Scientist: What surface does this nanobody cover?

Colleague: A mostly helical face, with an adjoining loop, of a helix-turn-helix transcriptional regulator from Burkholderiales. The structures, and whether each edit helps or hurts binding, are computed predictions that no measurement has confirmed.

Scientist: The target's sequence is: MRNEVLSDAELGLEGFIRQRKLLGDRIFPASAATLWRHVKEGKFPAPVKLSIGITAWRVADVVAWQRARLESAGAK

The starting binder is: EVQLVESGGGLVQPGRSLTLSCAASGFTIDNLLMGWYRQAPGKQRELVAAILGLLALYADSVKGRFTISRDNAKNSIYLQMNSLRPEDTALYYCAALQLGFGPDKVYWGQGTQVTVSS

Structure prediction before any mutation:
């Protein structure tokens, strides 16, 4: 079984991450409930629907969100 | 006690390479957001690279030249710096980042100096 999340070198900023990986690898380091609340509130990027029953996040959007948090942490 | 210890800095000529290392103690780096920051004199500390699991990201100024990696068995992260330029001169900090939904916490190392000069 292949890993659904590819390395940055393989993806560039292309590719998708499913909720299981997003939460399990602590890319979004909170509960599923908090994740969906942040999506609703516009504080985390909205997912895309790849097909019926398949919802995922664009790697580029997640990276941009994480970069902003990391840059803010370093400036203080 | 949580500690991050950087090593590998030094004085090098432009175009050369260095590898920075950061060894963590008092915690395991597994599944933690880890990063490298740098601060040049008179400037704000800026993100260089970060890694979480298989996901790495880089500042635009170092993309294609620097590579962050992690070795969970050695409880360490690394920064391979190629094609170094004078503007890469800075004090380089390792960081462990807890950017959750309470107060943000960043654990900083002491820093290792990188100087790129003719």
């Amino acid at each position: 079984m292949r890993n659904e999340v590819l390395s940055d070198a393989e993806l560039g900023l292309e590719g998708f991450i499913r909720q299981r990986k997003l939460l399990g690898d602590r890319i979004f380091p909170a509960s599923a409930a908090t994740l969906w609340r942040h999506v609703k509130e516009g504080k985390f990027p909205a997912p895309v629907k790849l097909s019926i029953g398949i919802t995922a996040w664009r790697v580029a959007d997640v990276v941009a969100w994480q970069r902003a948090r990391l840059e803010s942490a370093g400036a203080k | 006690e949580v500690q991050l210890v950087e090593s590998g800095g030094g004085l090098v000529q432009p175009g050369r390479s260095l590898t920075l290392s950061c060894a963590a103690s008092g915690f395991t780096i597994d599944n933690l957001l880890m990063g490298w920051y740098r601060q040049a004199p008179g400037k704000q500390r800026e993100l260089v690279a970060a890694i979480l699991g298989l996901l790495a990201l880089y500042a635009d100024s170092v993309k294609g030249r620097f590579t962050i990696s992690r070795d969970n068995a050695k409880n360490s992260i690394y920064l391979q710096m190629n094609s170094l330029r004078p503007e890469d001169t800075a004090l380089y900090y390792c960081a462990a980042l807890q950017l959750g939904f309470g107060p943000d916490k960043v654990y900083w190392g002491q820093g290792t100096q990188v100087t790129v000069s003719s």

Numbering runs sequentially along each chain, not by an antibody scheme. What does asparagine in place of the binder's Leu54 do?

Colleague: This CDR2 leucine only grazes target Val5. Predicted affinity falls, and the variant has no reliable pose. So faint a contact doesn't explain the loss.

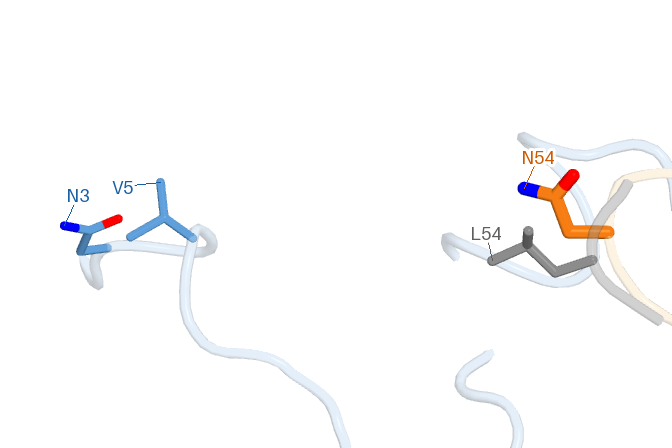
Asparagine (orange) in place of Leu54 (gray), with target Asn3 and Val5 (blue). Here and below, any dashes link polar atoms that lie close in one sampled model; the text counts only contacts that most of the models share.

Scientist: What about valine in place of Leu33, isoleucine in place of Leu54 and aspartate in place of Leu57?

Colleague: Leu33 in CDR1 rests on target Leu70, while Leu57 in CDR2 covers target Val63, Gln66, Arg67 and Leu70. The variant scores below the start and cannot be placed confidently. Burying a charge may be costly, but no edit is isolated.

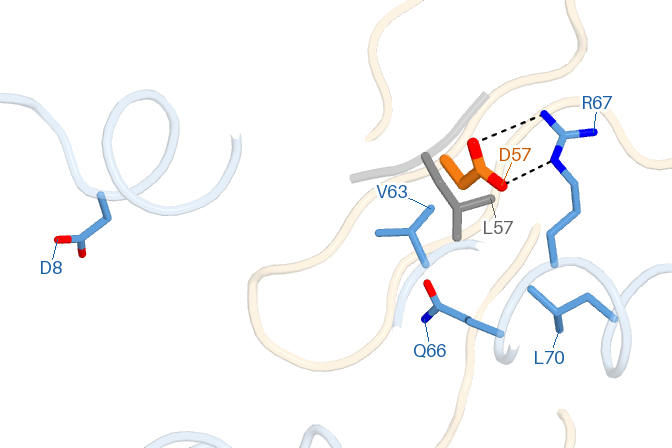
Aspartate in place of Leu57, with target Val63, Gln66, Arg67 and Leu70.

Scientist: And tryptophan in place of Tyr58, with glutamine in place of Ala59?

Colleague: Both CDR2 residues meet target Arg67, Tyr58 through a backbone hydrogen bond and Ala59 only lightly. The pair comes out behind in the prediction. Without a dependable pose, crowding is just a guess.

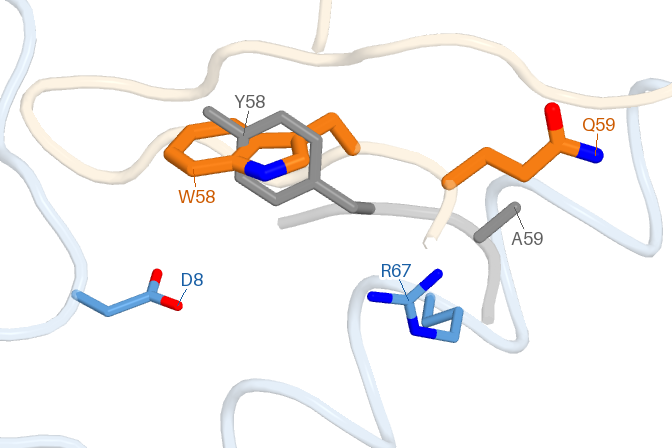
Tryptophan in place of Tyr58 and glutamine in place of Ala59, with target Asp8 and Arg67.

Scientist: Tyrosine in place of Asn31, and phenylalanine in place of Leu52?

Colleague: Asn31 in CDR1 brushes target Arg26, and Leu52 in CDR2 lies against target Ile27. Predicted affinity falls, leaving the pose uncertain. Perhaps that loop lacks room for the rings.

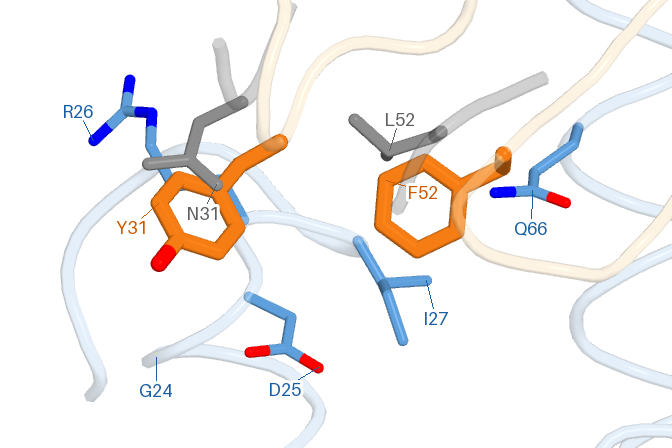
Tyrosine in place of Asn31 and phenylalanine in place of Leu52, with target Arg26 and Ile27.

Scientist: How does valine in place of Phe101 fare?

Colleague: This CDR3 ring occupies a patch formed by target Phe28, Pro29, Ala30, Thr34 and His38. The variant scores about level with the start, which stays the current lead. Valine still reaches Phe28, Thr34 and His38, so an aromatic ring seems dispensable.

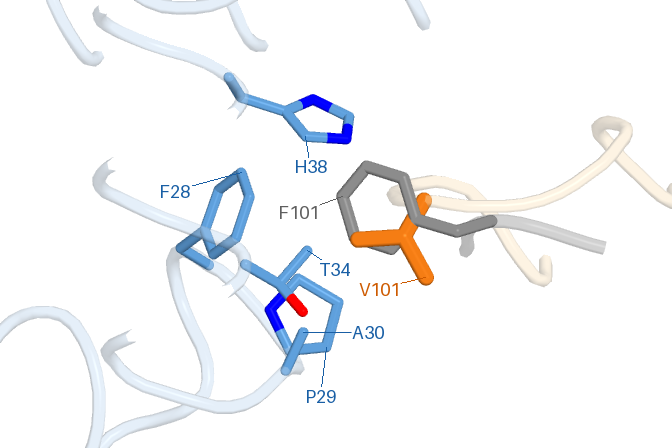
Valine in place of Phe101, with target Phe28, Thr34 and His38.

Scientist: What about arginine in place of Gly53, with isoleucine in place of Leu57?

Colleague: Gly53 in CDR2 has no steady partner, and Leu57 lies along the target helix bearing Leu70. Predicted affinity rises, making this the current lead. Arg53 forms a salt bridge with target Asp25, Ile57 keeps most helix contacts, and binder Asp60 pairs with target Arg67. The charge pairs plausibly help, though neither edit is tested alone.

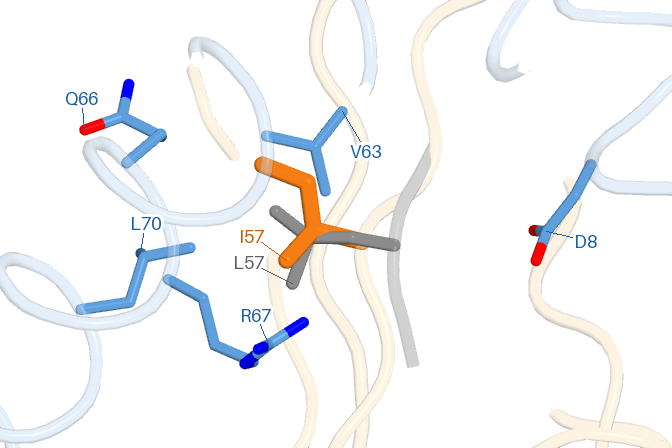
Isoleucine in place of Leu57, with target Gln66, Arg67 and Leu70.

Scientist: From there, phenylalanine in place of Ile57 and serine in place of Leu99?

Colleague: Ile57 touches target Gln66, Arg67 and Leu70, while Leu99 in CDR3 touches target Arg69, Leu70 and Ala73. The variant scores far below the current lead, with no trustworthy pose. Disturbing two neighbours of Leu70 probably spoils the hydrophobic fit.

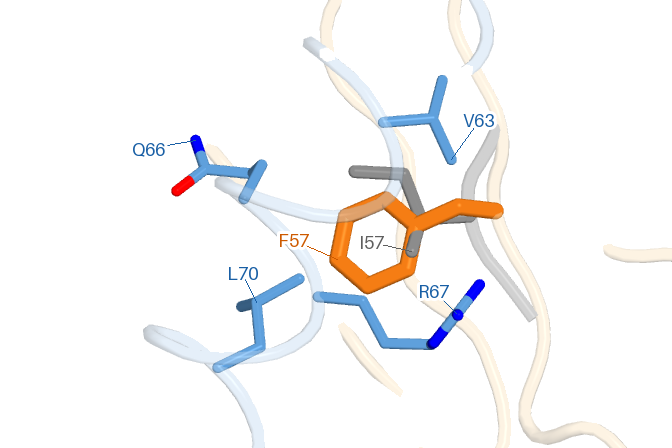
Phenylalanine in place of Ile57, overlaid on the earlier pose, with target Gln66, Arg67 and Leu70.

Scientist: And asparagine in place of Asp104?

Colleague: That CDR3 aspartate forms a salt bridge with target Lys76. Predicted affinity falls sharply, and no convincing pose emerges. Asparagine is similar in size but neutral, which suggests the charge matters.

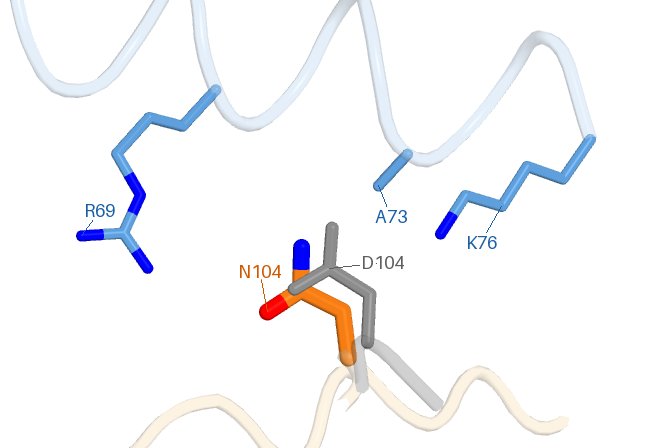
Asparagine in place of Asp104, overlaid on the earlier pose, with target Arg69, Ala73 and Lys76.

Scientist: This round has arginine in place of Tyr58, proline in place of Gly100 and tyrosine in place of Phe101. What happens?

Colleague: Tyr58 now skims target Asp8 and Arg67, Gly100's backbone bonds to target Arg69, and Phe101 covers the Phe28 patch. The combination comes out behind in the prediction. The binder shifts, Pro100 takes the patch, and Tyr101 takes the backbone bond. Losing the salt bridge to target Arg67 might contribute.

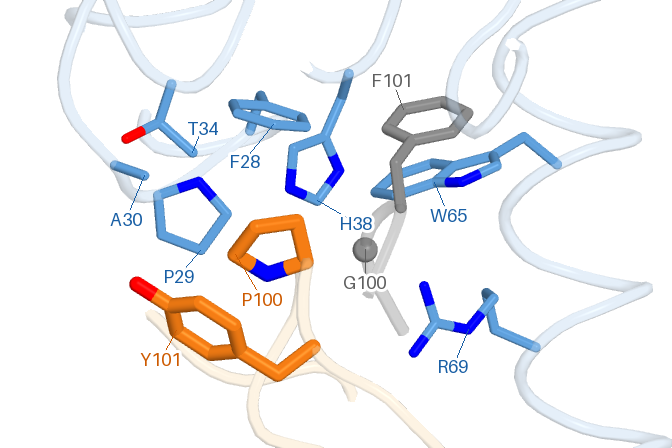
Proline in place of Gly100 and tyrosine in place of Phe101, the old binder overlaid on the new pose, with target Phe28, His38 and Arg69.

Scientist: Glutamine in place of Leu52, and tryptophan in place of both Phe101 and Val106?

Colleague: Leu52 meets target Ile27, Phe101 its patch, and Val106 in CDR3 just reaches target Ala73. This scores below the current lead. Gln52 gains hydrogen bonds and both tryptophans find packing, but the pose moves and binder Ile57 leaves target Leu70. The added bulk may displace better contacts.

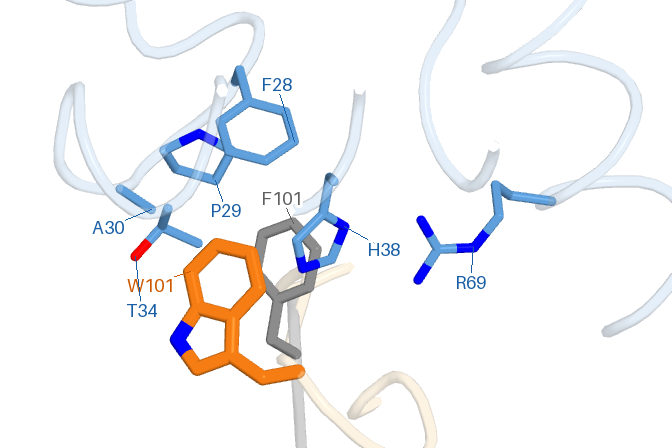
Tryptophan in place of Phe101, with target Phe28, Ala30, Thr34 and His38.

Scientist: What of glutamate in place of Tyr58, with tyrosine in place of Phe101?

Colleague: Again the old residues skim target Asp8 and Arg67 and cover the Phe28 patch. Predicted affinity falls. In a shifted pose, Glu58 hardly reaches Arg67 and Tyr101 rests only on target Thr34, so lost packing is a likely cause.

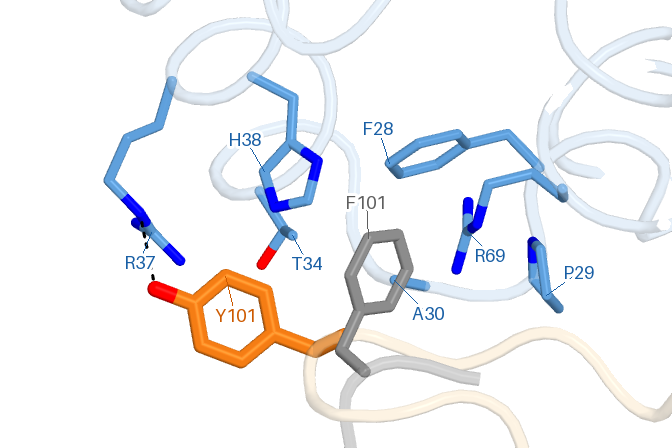
Tyrosine in place of Phe101, with target Phe28, Thr34 and His38.

Scientist: Methionine in place of Ala56, tryptophan in place of Ala59 and glutamine in place of Phe101?

Colleague: Ala56 in CDR2 grazes target Leu11, Ala59 has no stable contact, and Phe101 holds its patch. The trio comes out behind in the prediction. Trp59 hydrogen-bonds to target Glu71 and Gln101 to target Thr34, but the binder moves. Losing most of the patch and the bridges to target Asp25 and Arg67 probably outweighs those gains.

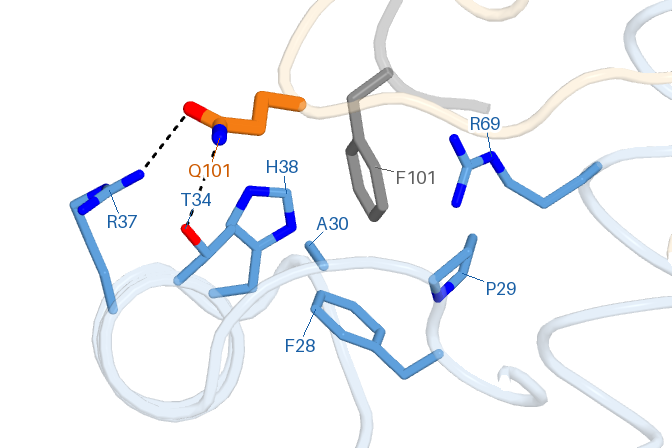
Glutamine in place of Phe101, with target Phe28, Thr34 and His38.

Scientist: And isoleucine in place of Leu33, serine in place of Leu52 and proline in place of Phe101?

Colleague: The old residues contact target Leu70, Ile27 and the Phe28 patch, respectively. This scores above the current lead and replaces it. Ile33 adds target Gln66, Ser52 brushes it, and Pro101 covers the patch. The pose shifts, bringing binder Leu54 onto target Ile27 and Val62. Smaller side chains may allow better seating, though credit can't be divided. The Arg67 bridge disappears here too, so it seems inessential.

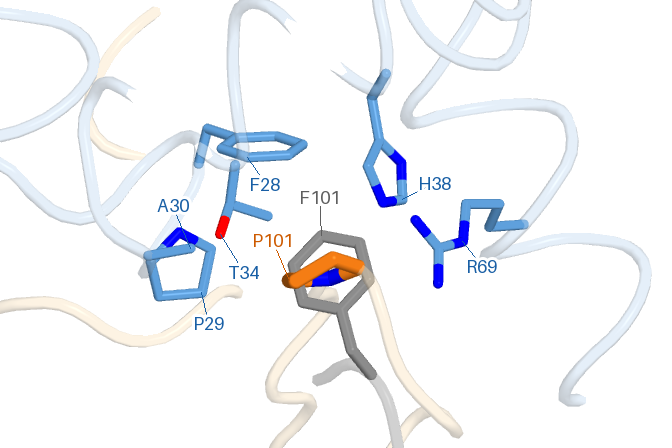
Proline in place of Phe101, with target Phe28, Ala30, Thr34 and His38.

Scientist: How about glutamine in place of Tyr58, isoleucine in place of Leu99 and aspartate in place of Gly102?

Colleague: The backbones of Tyr58 and Gly102 bond to target Arg67 and Arg69, respectively, and Leu99 spans target Gln66, Arg69 and Leu70. Predicted affinity falls. Asp102 pairs with target Lys43, apparently too little to offset losing both backbone bonds and position 99's hold on Leu70.

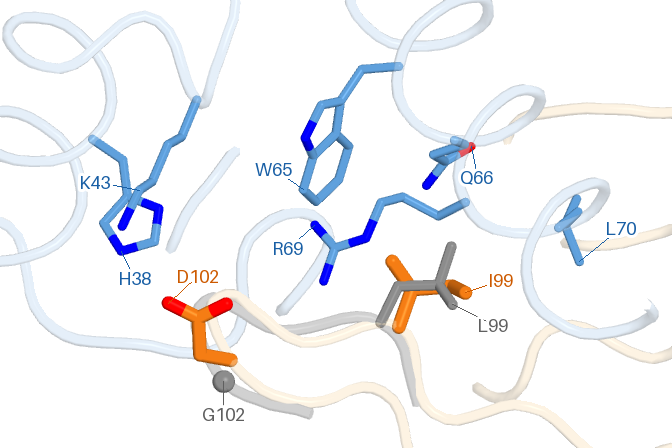
Isoleucine in place of Leu99 and aspartate in place of Gly102, with target Lys43, Trp65, Arg69 and Leu70.

Scientist: Serine in place of both Ile33 and Leu54, with valine in place of Ile57?

Colleague: On the target, Ile33 covers Gln66 and Leu70, Leu54 covers Ile27 and Val62, and Ile57 covers Val63 and Arg67. The variant scores below the current lead. Ser54 hydrogen-bonds to target Asp25 in a shifted pose, while binder Arg53 loses its bridge. Trimming three hydrophobic side chains probably sacrifices too much packing.

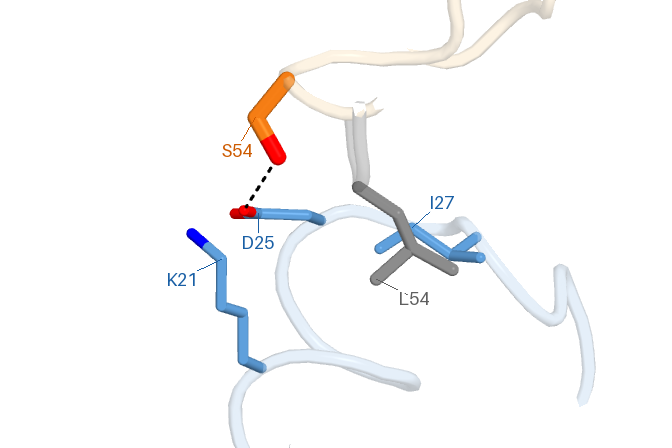
Serine in place of Leu54, the old binder overlaid on the new pose, with target Lys21, Asp25 and Ile27.

Scientist: What about arginine in place of Leu54, phenylalanine in place of Gln98 and tryptophan in place of Pro101?

Colleague: Leu54 sits on target Ile27 and Val62, Gln98 in CDR3 skims target Arg26 and Pro29, and Pro101 fills the patch. This comes out far behind in the prediction. Trp101 keeps the patch, but Phe98 finds no steady partner and Arg54 approaches target Lys21. Trading hydrophobic contact for charge repulsion is a plausible contributor.

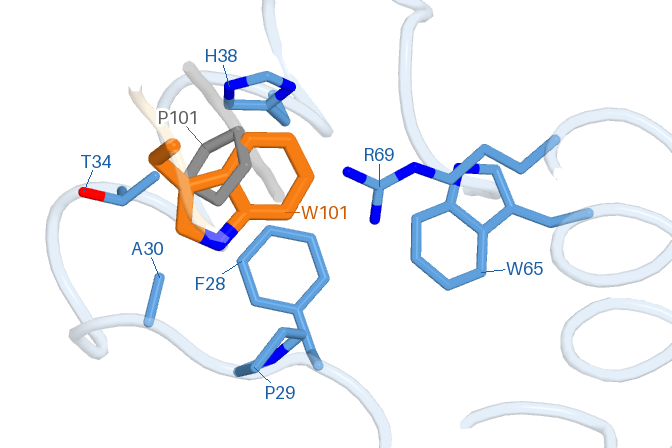
Tryptophan in place of Pro101, with target Phe28, Ala30, Thr34 and His38.

Scientist: Histidine in place of Asn31?

Colleague: Asn31 now leans on target Arg26. Predicted affinity is essentially unchanged, so asparagine stays. Histidine makes the same contact, apparently adding nothing.

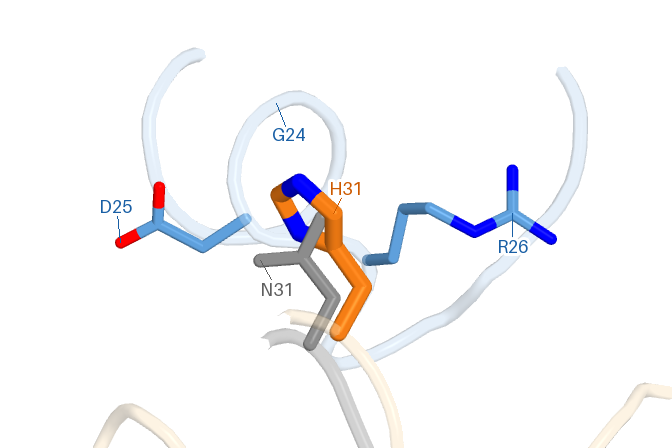
Histidine in place of Asn31, with target Gly24, Asp25 and Arg26.

Scientist: Phenylalanine in place of Ser52?

Colleague: The serine lightly touches target Gln66. The edit scores below the current lead. Phe52 claims target Ile27, while binder Leu54 loses both Ile27 and Val62, suggesting the two side chains compete for space.

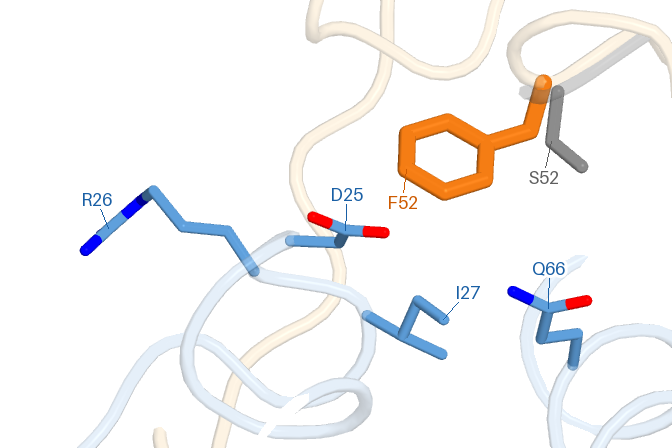
Phenylalanine in place of Ser52, the old binder overlaid on the new pose, with target Ile27 and Gln66.

Scientist: And alanine in place of Leu55?

Colleague: This CDR2 leucine rests on target Val63. Predicted affinity rises, and the edit is kept. Alanine retains that contact, and binder Ser52 gains a hydrogen bond to target Gln66, perhaps because less bulk lets the loop settle.

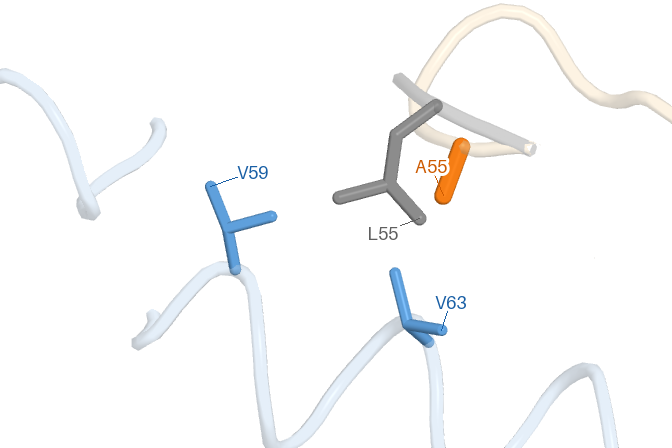
Alanine in place of Leu55, with target Val59 and Val63.

Scientist: Which design is best overall?

Colleague: That one, carrying Ile33, Ser52, Arg53, Ala55, Ile57 and Pro101. Its predicted affinity is far above the start's, and its modelled interface is moderately confident. Its sequence is: EVQLVESGGGLVQPGRSLTLSCAASGFTIDNLIMGWYRQAPGKQRELVAAISRLAAIYADSVKGRFTISRDNAKNSIYLQMNSLRPEDTALYYCAALQLGPGPDKVYWGQGTQVTVSS

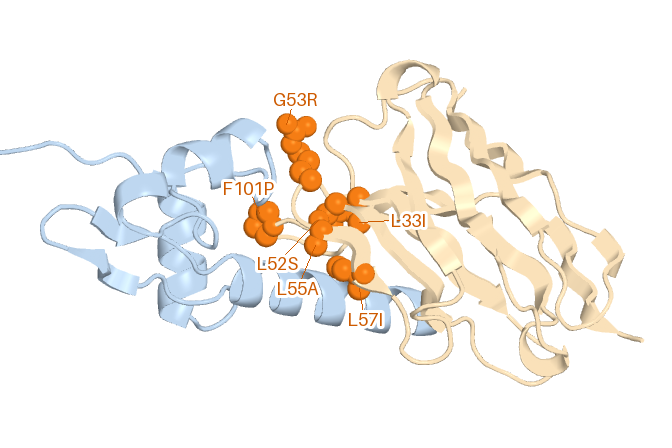
The final complex, target pale blue and binder pale orange, with side chains that differ from the start as orange spheres.

Scientist: So what does this target want from a binder?

Colleague: The predictions favor a hydrophobic surround for target Leu70, built from binder Ile33, Ala50, Leu97 and Leu99 with framework Tyr37 and Leu47. In CDR2, they favor leucine at 54 against target Ile27 and Val62, small residues at 52 and 55, and an aliphatic side chain at 57. Compact proline at binder position 101 suffices for the target's Phe28 patch, flanked by glycines whose backbones bond to target Arg69.

They also favor complementary charges, with binder Arg53 beside target Asp25 and binder Asp104 beside a basic residue, finally target Arg69. They argue against neutralizing Asp104, making position 54 polar, crowding position 52, or adding bulk that pulls the binder off its existing contacts.